Client: The target is a DUF4920 domain-containing protein from the Bacteroidota/Chlorobiota group, with this sequence: MKYLLLIATLVFTLNSCDNASQTKNKTEQKQVLNPVEGEVYGNKIANENIIMANTLAQQMANDDEMELKLEGNINAVCQMSGCWMDMNLGDGEIVHVTFKDEAFTLPKDITGKNAVIEGVAIRQEVPVAELKKAAIAEGKSQDEIDAINQPKIEYYFEANGVTLRK

The starting design is an 83-residue minibinder: EDLEEIEKLVEKFNGNPEQLEKIKAKMREFLEENGLDEYVDELEEFFEELKEKVEDGSMRSIKRIIYLIHKFLERIYEAIAAR

Co-folded model of the target and the binder:
């Protein structure tokens, strides 16, 4: 009788572990051969042709819109619902990431983790007047707003998939 | 929650000016209900400027408008968290 109780305990614990991490976003998963390993949100991402985030500016030098896979560190995540994230591009620059069709959200406690995203990157040269509007929205001081005197390149990304690396 | 509802409206923004009016109305209501009335005039001016940009209709303009609204919402969230 001791061995039957031990077997039942092992089966119970194995079953409860396997289902918890796989319940999100299964209904929209595409079949992907050799996917990036990690915690998947939205579409799985093929582990090929992944661009490092700190090279995004070079990759987009001649194109304002590109389909690509981007890897980098998460700078910030929406603390209200996890509906956006910012990824570091280096030198204090970020790409602002939103999710196609609101198909998934991210955990709020993932700042600093490494992630791979797949979707459409968008590059925009932003004039001074518009940069001042962004500074207002970010709550910058009047001195900071008044210091804005040159246009800047900004990056946006619409992701159909995010994988958080281990 | 009310902020999550607002964020869902923002994520669905596709360049329609009526969507901007709805988002502004929800944000204003949230500010007033939560004792953040000092942000209301700034909110009105902010959305007036966004209306000028919505006429462009391009994907880049739409994504930038969404980004700007996300940054305003982040400020509101931080103001509540600081209390």
């Amino acid at each position: 009788m001791k061995y039957l109780l031990l077997i039942a305990t092992l089966v119970f614990t194995l079953n409860s572990c396997d289902n918890a991490s796989q319940t999100k976003n299964k209904t929209e998963q595409k079949q992907v051969l050799n996917p990036v390993e990690g915690e998947v949100y939205g579409n799985k991402i093929a582990n090929e042709n992944i661009i490092m985030a700190n090279t995004l500016a070079q990759q987009m030098a001649n194109d304002d819109e590109m389909e690509l896979k981007l890897e980098g560190n998460i700078n910030a995540v929406c603390q209200m619902s996890g509906c956006w994230m910012d990824m570091n591009l280096g030198d204090g620059e970020i790409v602002h990431v939103t999710f196609k069709d609101e198909a998934f959200t991210l955990p709020k406690d993932i700042t600093g983790k490494n992630a791979v995203i797949e979707g459409v990157a968008i590059r925009q040269e932003v004039p001074v007047a518009e940069l001042k509007k962004a500074a207002i929205a970010e709550g910058k001081s009047q001195d900071e707003i008044d210091a804005i005197n040159q246009p800047k390149i900004e990056y946006y990304f619409e992701a159909n998939g995010v994988t958080l690396r281990k | 929650e009310d902020l999550e509802e607002i964020e869902k409206l923002v994520e669905k923004f596709n360049g329609n000016p009526e969507q901007l009016e709805k988002i502004k109305a929800k944000m204003r209501e949230f500010l007033e209900e939560n004792g953040l009335d000092e942000y209301v005039d700034e909110l009105e001016e902010f959305f007036e400027e966004l209306k000028e940009k919505v006429e462009d209709g391009s994907m880049r303009s739409i994504k930038r408008i969404i980004y700007l609204i996300h940054k305003f919402l982040e400020r509101i969230y931080e103001a509540i968290a600081a209390r």

Where do they meet?

Consultant: The binder's helix 4 lies across target strands bearing W84, H96 and Y156. Its helix 1 meets the target loop around M80, and its helix 3 meets a target helix running through E130 and A137. All structures and binding outcomes here are predicted, not measured.

Client: Each step mutates the incumbent, the best design so far. What does K8R do in helix 1?

Consultant: Predicted binding is unchanged, so the starting design stays. The lysine only grazes target E102, and arginine finds no lasting partner, which suggests this position contributes little.

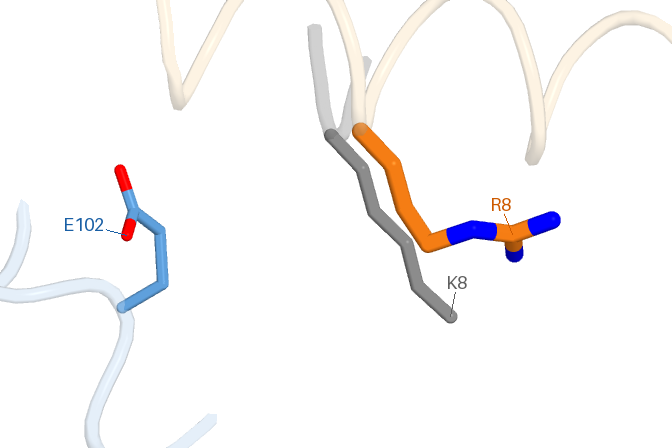
K8R near target E102, with the old side chain gray, the new one orange and target residues blue. Each close-up shows one of several predicted models, with close polar atoms joined by dashes; the text goes by what most predictions agree on, which may be fewer bonds.

Client: And L68F, in helix 4?

Consultant: Predicted binding is sharply reduced. The leucine rests against target A134, whereas the phenylalanine variant cannot be placed reliably on the target. A rigid ring may be too bulky this close to the target helix.

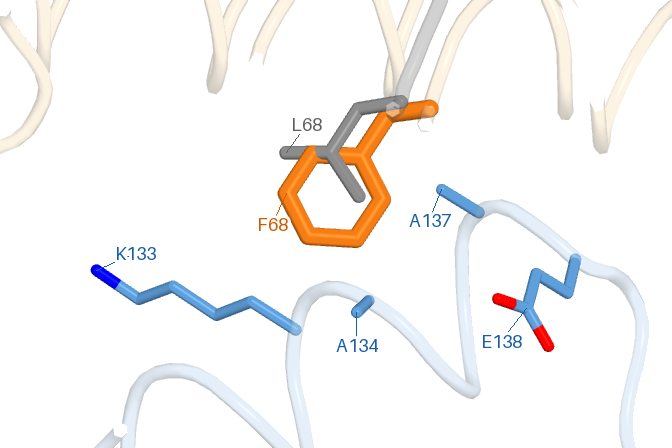
L68F beside target K133, A134, A137 and E138.

Client: What about H70F, in the same helix?

Consultant: It greatly reduces predicted binding. The histidine nestles against target W84 and H96 and hydrogen-bonds to the latter. Phenylalanine keeps a ring but cannot form that bond, which may be why no convincing complex emerges.

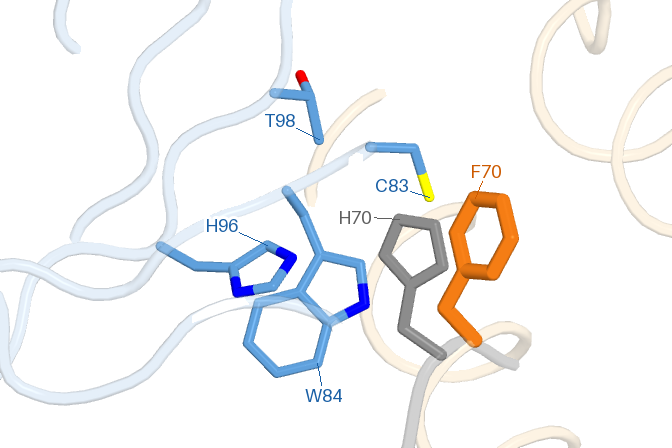
H70F with target C83, W84, H96 and T98.

Client: How does E11T/Y67T fare, in helices 1 and 4?

Consultant: Predicted binding is much reduced. Binder T11 gains a hydrogen bond to target E102 but gives up the glutamate's contact with C83. Binder T67 still reaches target H96 and Y156, as the tyrosine does. Elsewhere, binder R64 gains a salt bridge to target E130, while binder H70 loses its packing against target H96. Removing the large ring may loosen this patch, but the two mutations cannot be separated.

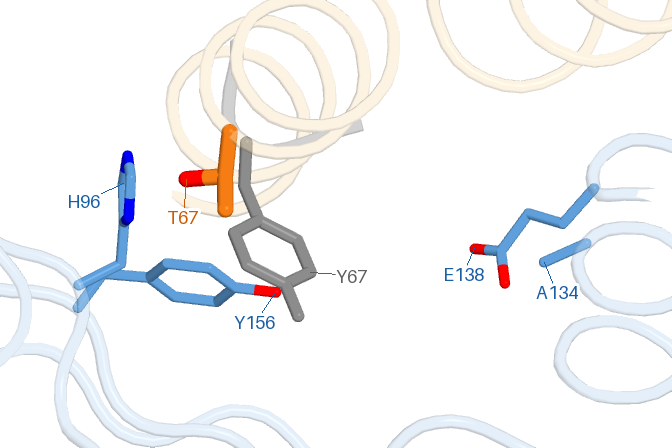
Y67T with target H96, A134, E138 and Y156.

Client: What happens with L73A in helix 4?

Consultant: Predicted binding is essentially unchanged, and the incumbent stands. The leucine leans on target M80, which alanine hardly reaches, and binder E11 now lies near the like-charged target E102. Binder L3, E7 and Y77 also surround that methionine, perhaps making the leucine dispensable.

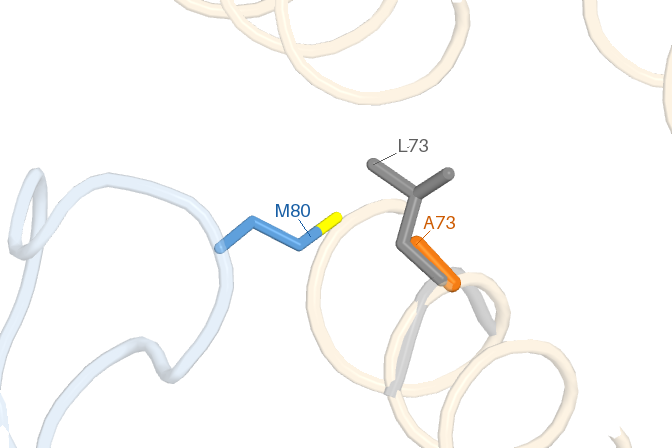
L73A next to target M80.

Client: And R64W/H70M, both in helix 4?

Consultant: The pair reduces predicted binding severely. Binder R64 lies along target V126 and Y156, forms a salt bridge with E154 and hydrogen-bonds to the backbone of E130. Tryptophan removes its charge, while methionine removes binder H70's ring and its hydrogen bond to target H96. Either could explain why the model finds no dependable arrangement.

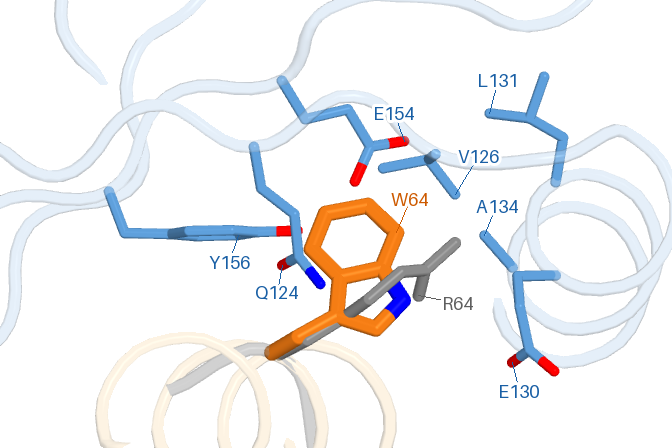
R64W overlaid on the earlier design's pose, near target V126, E130, E154 and Y156.

Client: What does E42L do in helix 3?

Consultant: Predicted binding is improved, and this becomes the incumbent. Both side chains merely brush target I136, so the contacts do not explain the gain. Leucine may be more comfortable than a charge beside that nonpolar residue, or may favor the binder's helix.

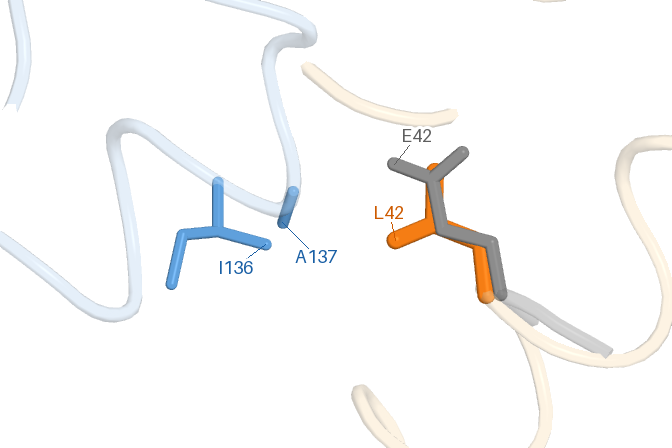
E42L near target I136 and A137.

Client: With L42 in place, what about K71T in helix 4?

Consultant: Predicted binding is heavily reduced, and the binder's placement becomes uncertain. The lysine forms a salt bridge with target D86 and touches E138. Threonine is short and neutral, so it probably cannot serve either acid. It is also less suited to a helix.

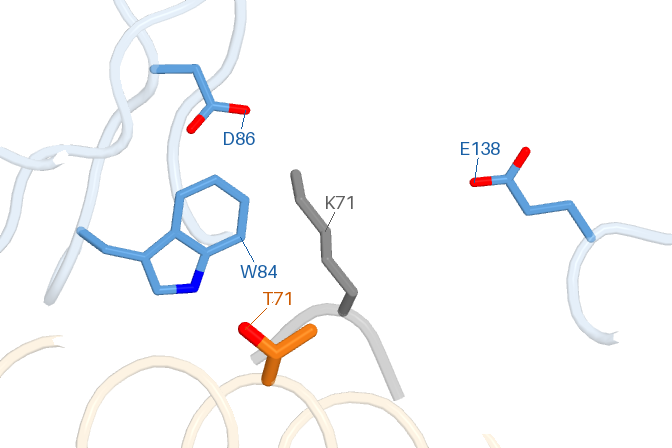
K71T with target W84, D86 and E138.

Client: And K63R, earlier in that helix?

Consultant: Predicted binding is reduced, though less drastically. The lysine touches target I122 and Y156 and forms a salt bridge with E158. Arginine keeps only the I122 contact, and binder R60 loses its own contact with that residue. The charge is the same, so the broader tip seems to be the difficulty.

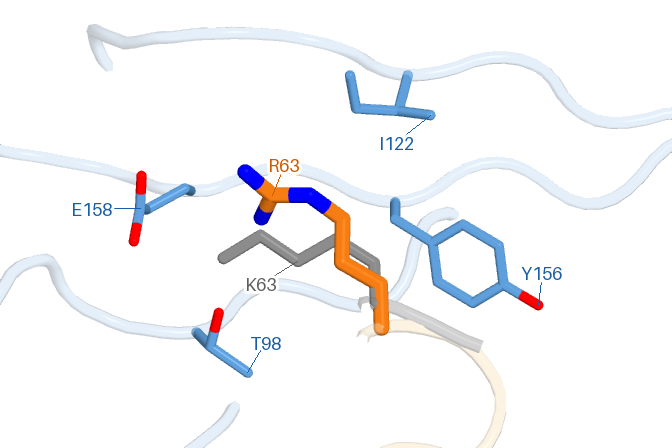
K63R among target T98, I122, Y156 and E158.

Client: How about K12Y/R64V, in helices 1 and 4?

Consultant: Together they leave predicted binding far reduced, with no trustworthy docking. Binder K12 touches target E102, and binder R64 spans target V126 and Y156 to pair with E154. Both positive charges beside acids disappear at once, so neither mutation can be blamed alone.

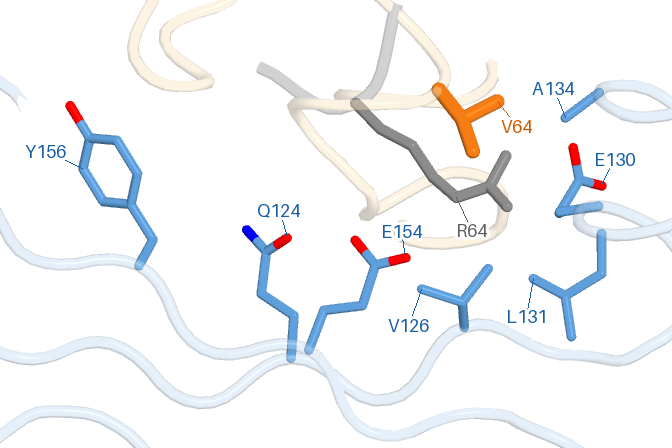
R64V with target V126, E130, E154 and Y156.

Client: What does H70S give?

Consultant: A large reduction in predicted binding. Serine can hydrogen-bond, but it is probably too short to reach target H96 or cover W84 as histidine does. The variant has no well-defined position on the target.

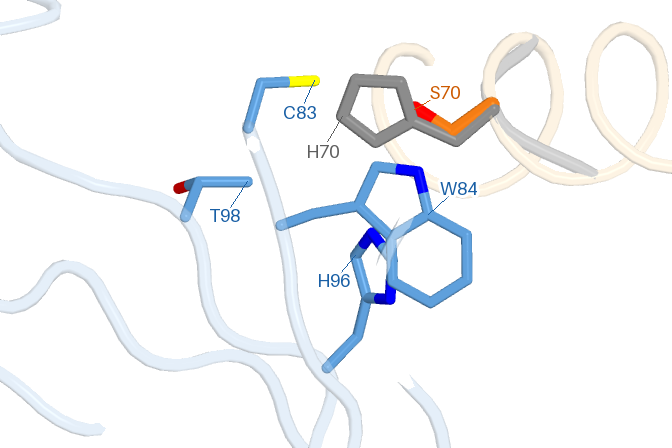
H70S superimposed on the earlier design's pose, with target C83, W84, H96 and T98.

Client: And Y67R/L73A, within helix 4?

Consultant: Predicted binding is again sharply reduced, leaving no reliable complex to inspect. The tyrosine lies against target H96 and Y156, and the leucine against M80. Since L73A alone is tolerated in the starting design, Y67R is the likelier cause, though this step does not isolate it.

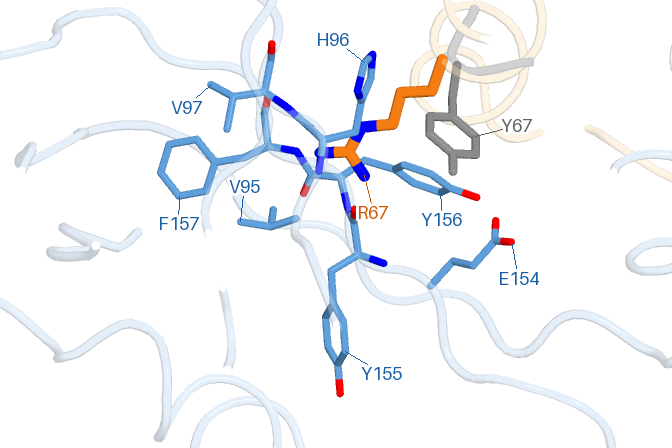
Y67R laid onto the earlier design's pose, near target H96, E154 and Y156.

Client: What about H70V?

Consultant: This reduces predicted binding greatly, and the docking is unresolved. Valine offers neither a flat ring for target W84 nor a hydrogen bond for H96. Taken with phenylalanine and serine, it suggests the site wants histidine's shape and polarity together.

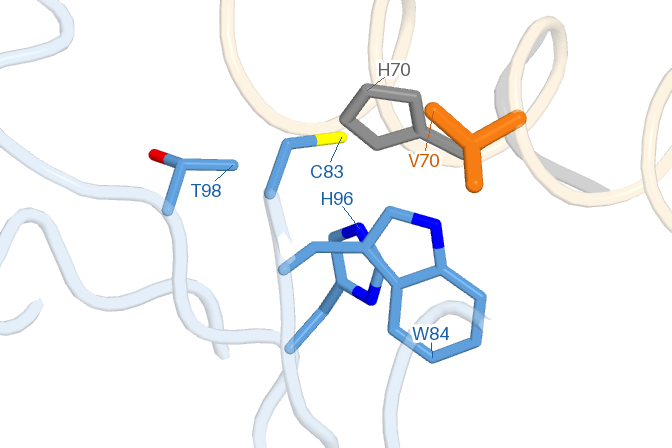
H70V set on the earlier design's pose, with target C83, W84, H96 and T98.

Client: How does R64M do?

Consultant: Predicted binding is steeply reduced, with no credible bound arrangement. Methionine could in principle lie along target V126 and Y156 as arginine does, but it cannot form the salt bridge to E154. The tryptophan and valine variants also lack that charge, and this single mutation strengthens the inference that it matters.

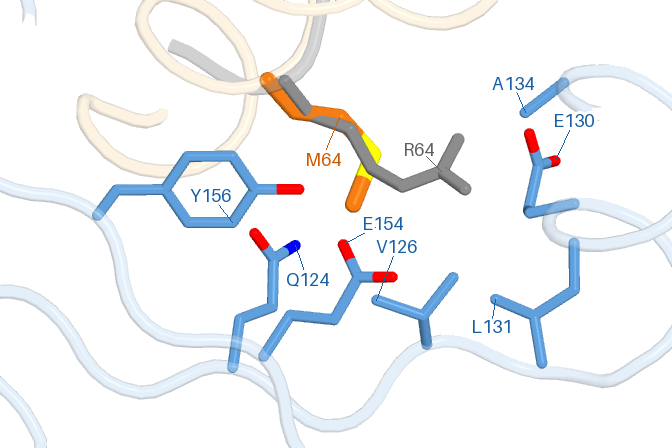
R64M among target V126, E130, E154 and Y156.

Client: And R60K/E74R, both in helix 4?

Consultant: Predicted binding is improved, making this the new incumbent. Binder K60 keeps the arginine's salt bridge to target D64 and its contact with Q124, but leaves I122. Binder R74 rests on target W84, as the glutamate does before it. Meanwhile, binder L42 reaches target A137, binder Y67 reaches target I94, and binder K71 switches its salt bridge from target D86 to E138. A positive side chain may suit the tryptophan ring and this acidic surface better, but neither mutation can take the credit alone.

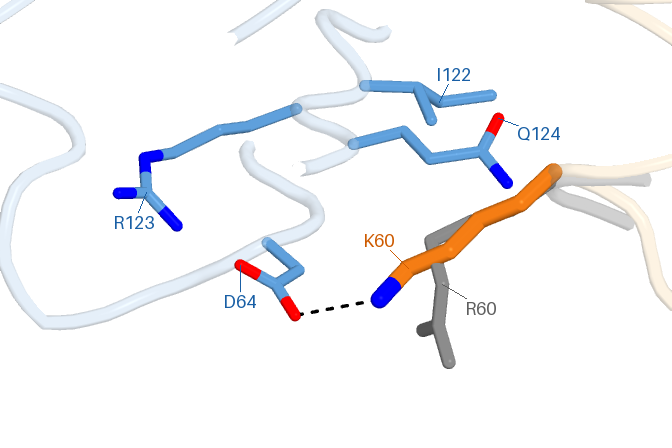
R60K with target D64, I122, R123 and Q124.

Client: On that incumbent, what does Y67R do?

Consultant: It reduces predicted binding by a wide margin. The tyrosine now contacts target I94, H96 and Y156, while the arginine variant has no clear docking. A broad aromatic face probably fits those residues better than a flexible, charged chain, which also agrees with the result for the threonine-containing pair.

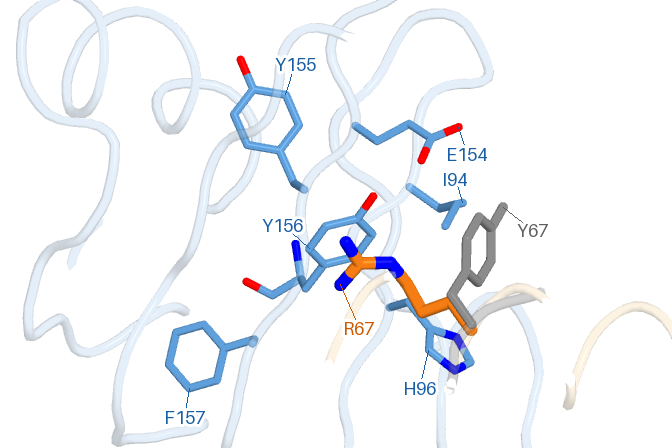
Y67R overlaid on the earlier design's pose, with target I94, H96, E154 and Y156.

Client: And F46L, in helix 3?

Consultant: Predicted binding is improved, and the mutation is kept. Leucine touches target A137 just as phenylalanine does. In addition, binder L42 now reaches target G139, and binder E45 meets target I136 and A137. The smaller side chain may let the two helices settle closer together.

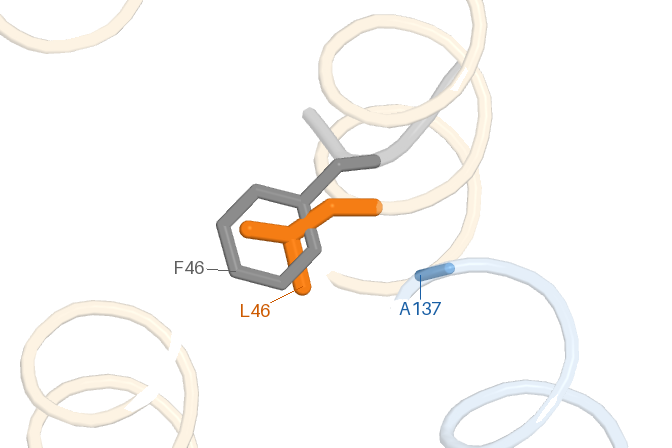
F46L against target A137.

Client: Which design comes out best overall?

Consultant: The one carrying E42L/F46L/R60K/E74R. Its predicted binding is greatly improved over the start, and its interface is modelled with confidence. Its sequence is: EDLEEIEKLVEKFNGNPEQLEKIKAKMREFLEENGLDEYVDLLEELFEELKEKVEDGSMKSIKRIIYLIHKFLRRIYEAIAAR

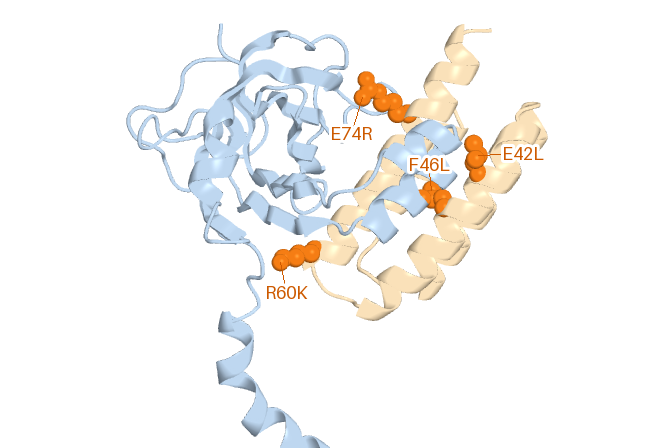
The final complex, with the target pale blue, the binder pale orange and the side chains at E42L/F46L/R60K/E74R as orange spheres.

Client: So what does this target want from a binder?

Consultant: The predictions favor an interface carried by the binder's helix 4. They call for histidine at 70 against target W84 and H96, tyrosine at 67 against target I94, H96 and Y156, and leucine at 68 facing the target helix.

Around these, they favor positive side chains matched to the target's acids: binder K63 for E158, binder R64 for E154 and E130, and binder K71 for D86 or E138. Binder K60 and R74 are favored as a pair. In helix 3, leucines at 42 and 46 suit the target surface around A137, while binder positions 8 and 73 look more forgiving.

The predictions argue against replacing binder H70 or Y67, removing the charge at 64 or 71, and putting phenylalanine at 68. Even arginine for lysine at 63 reduces predicted binding, so shape appears to count as well as charge.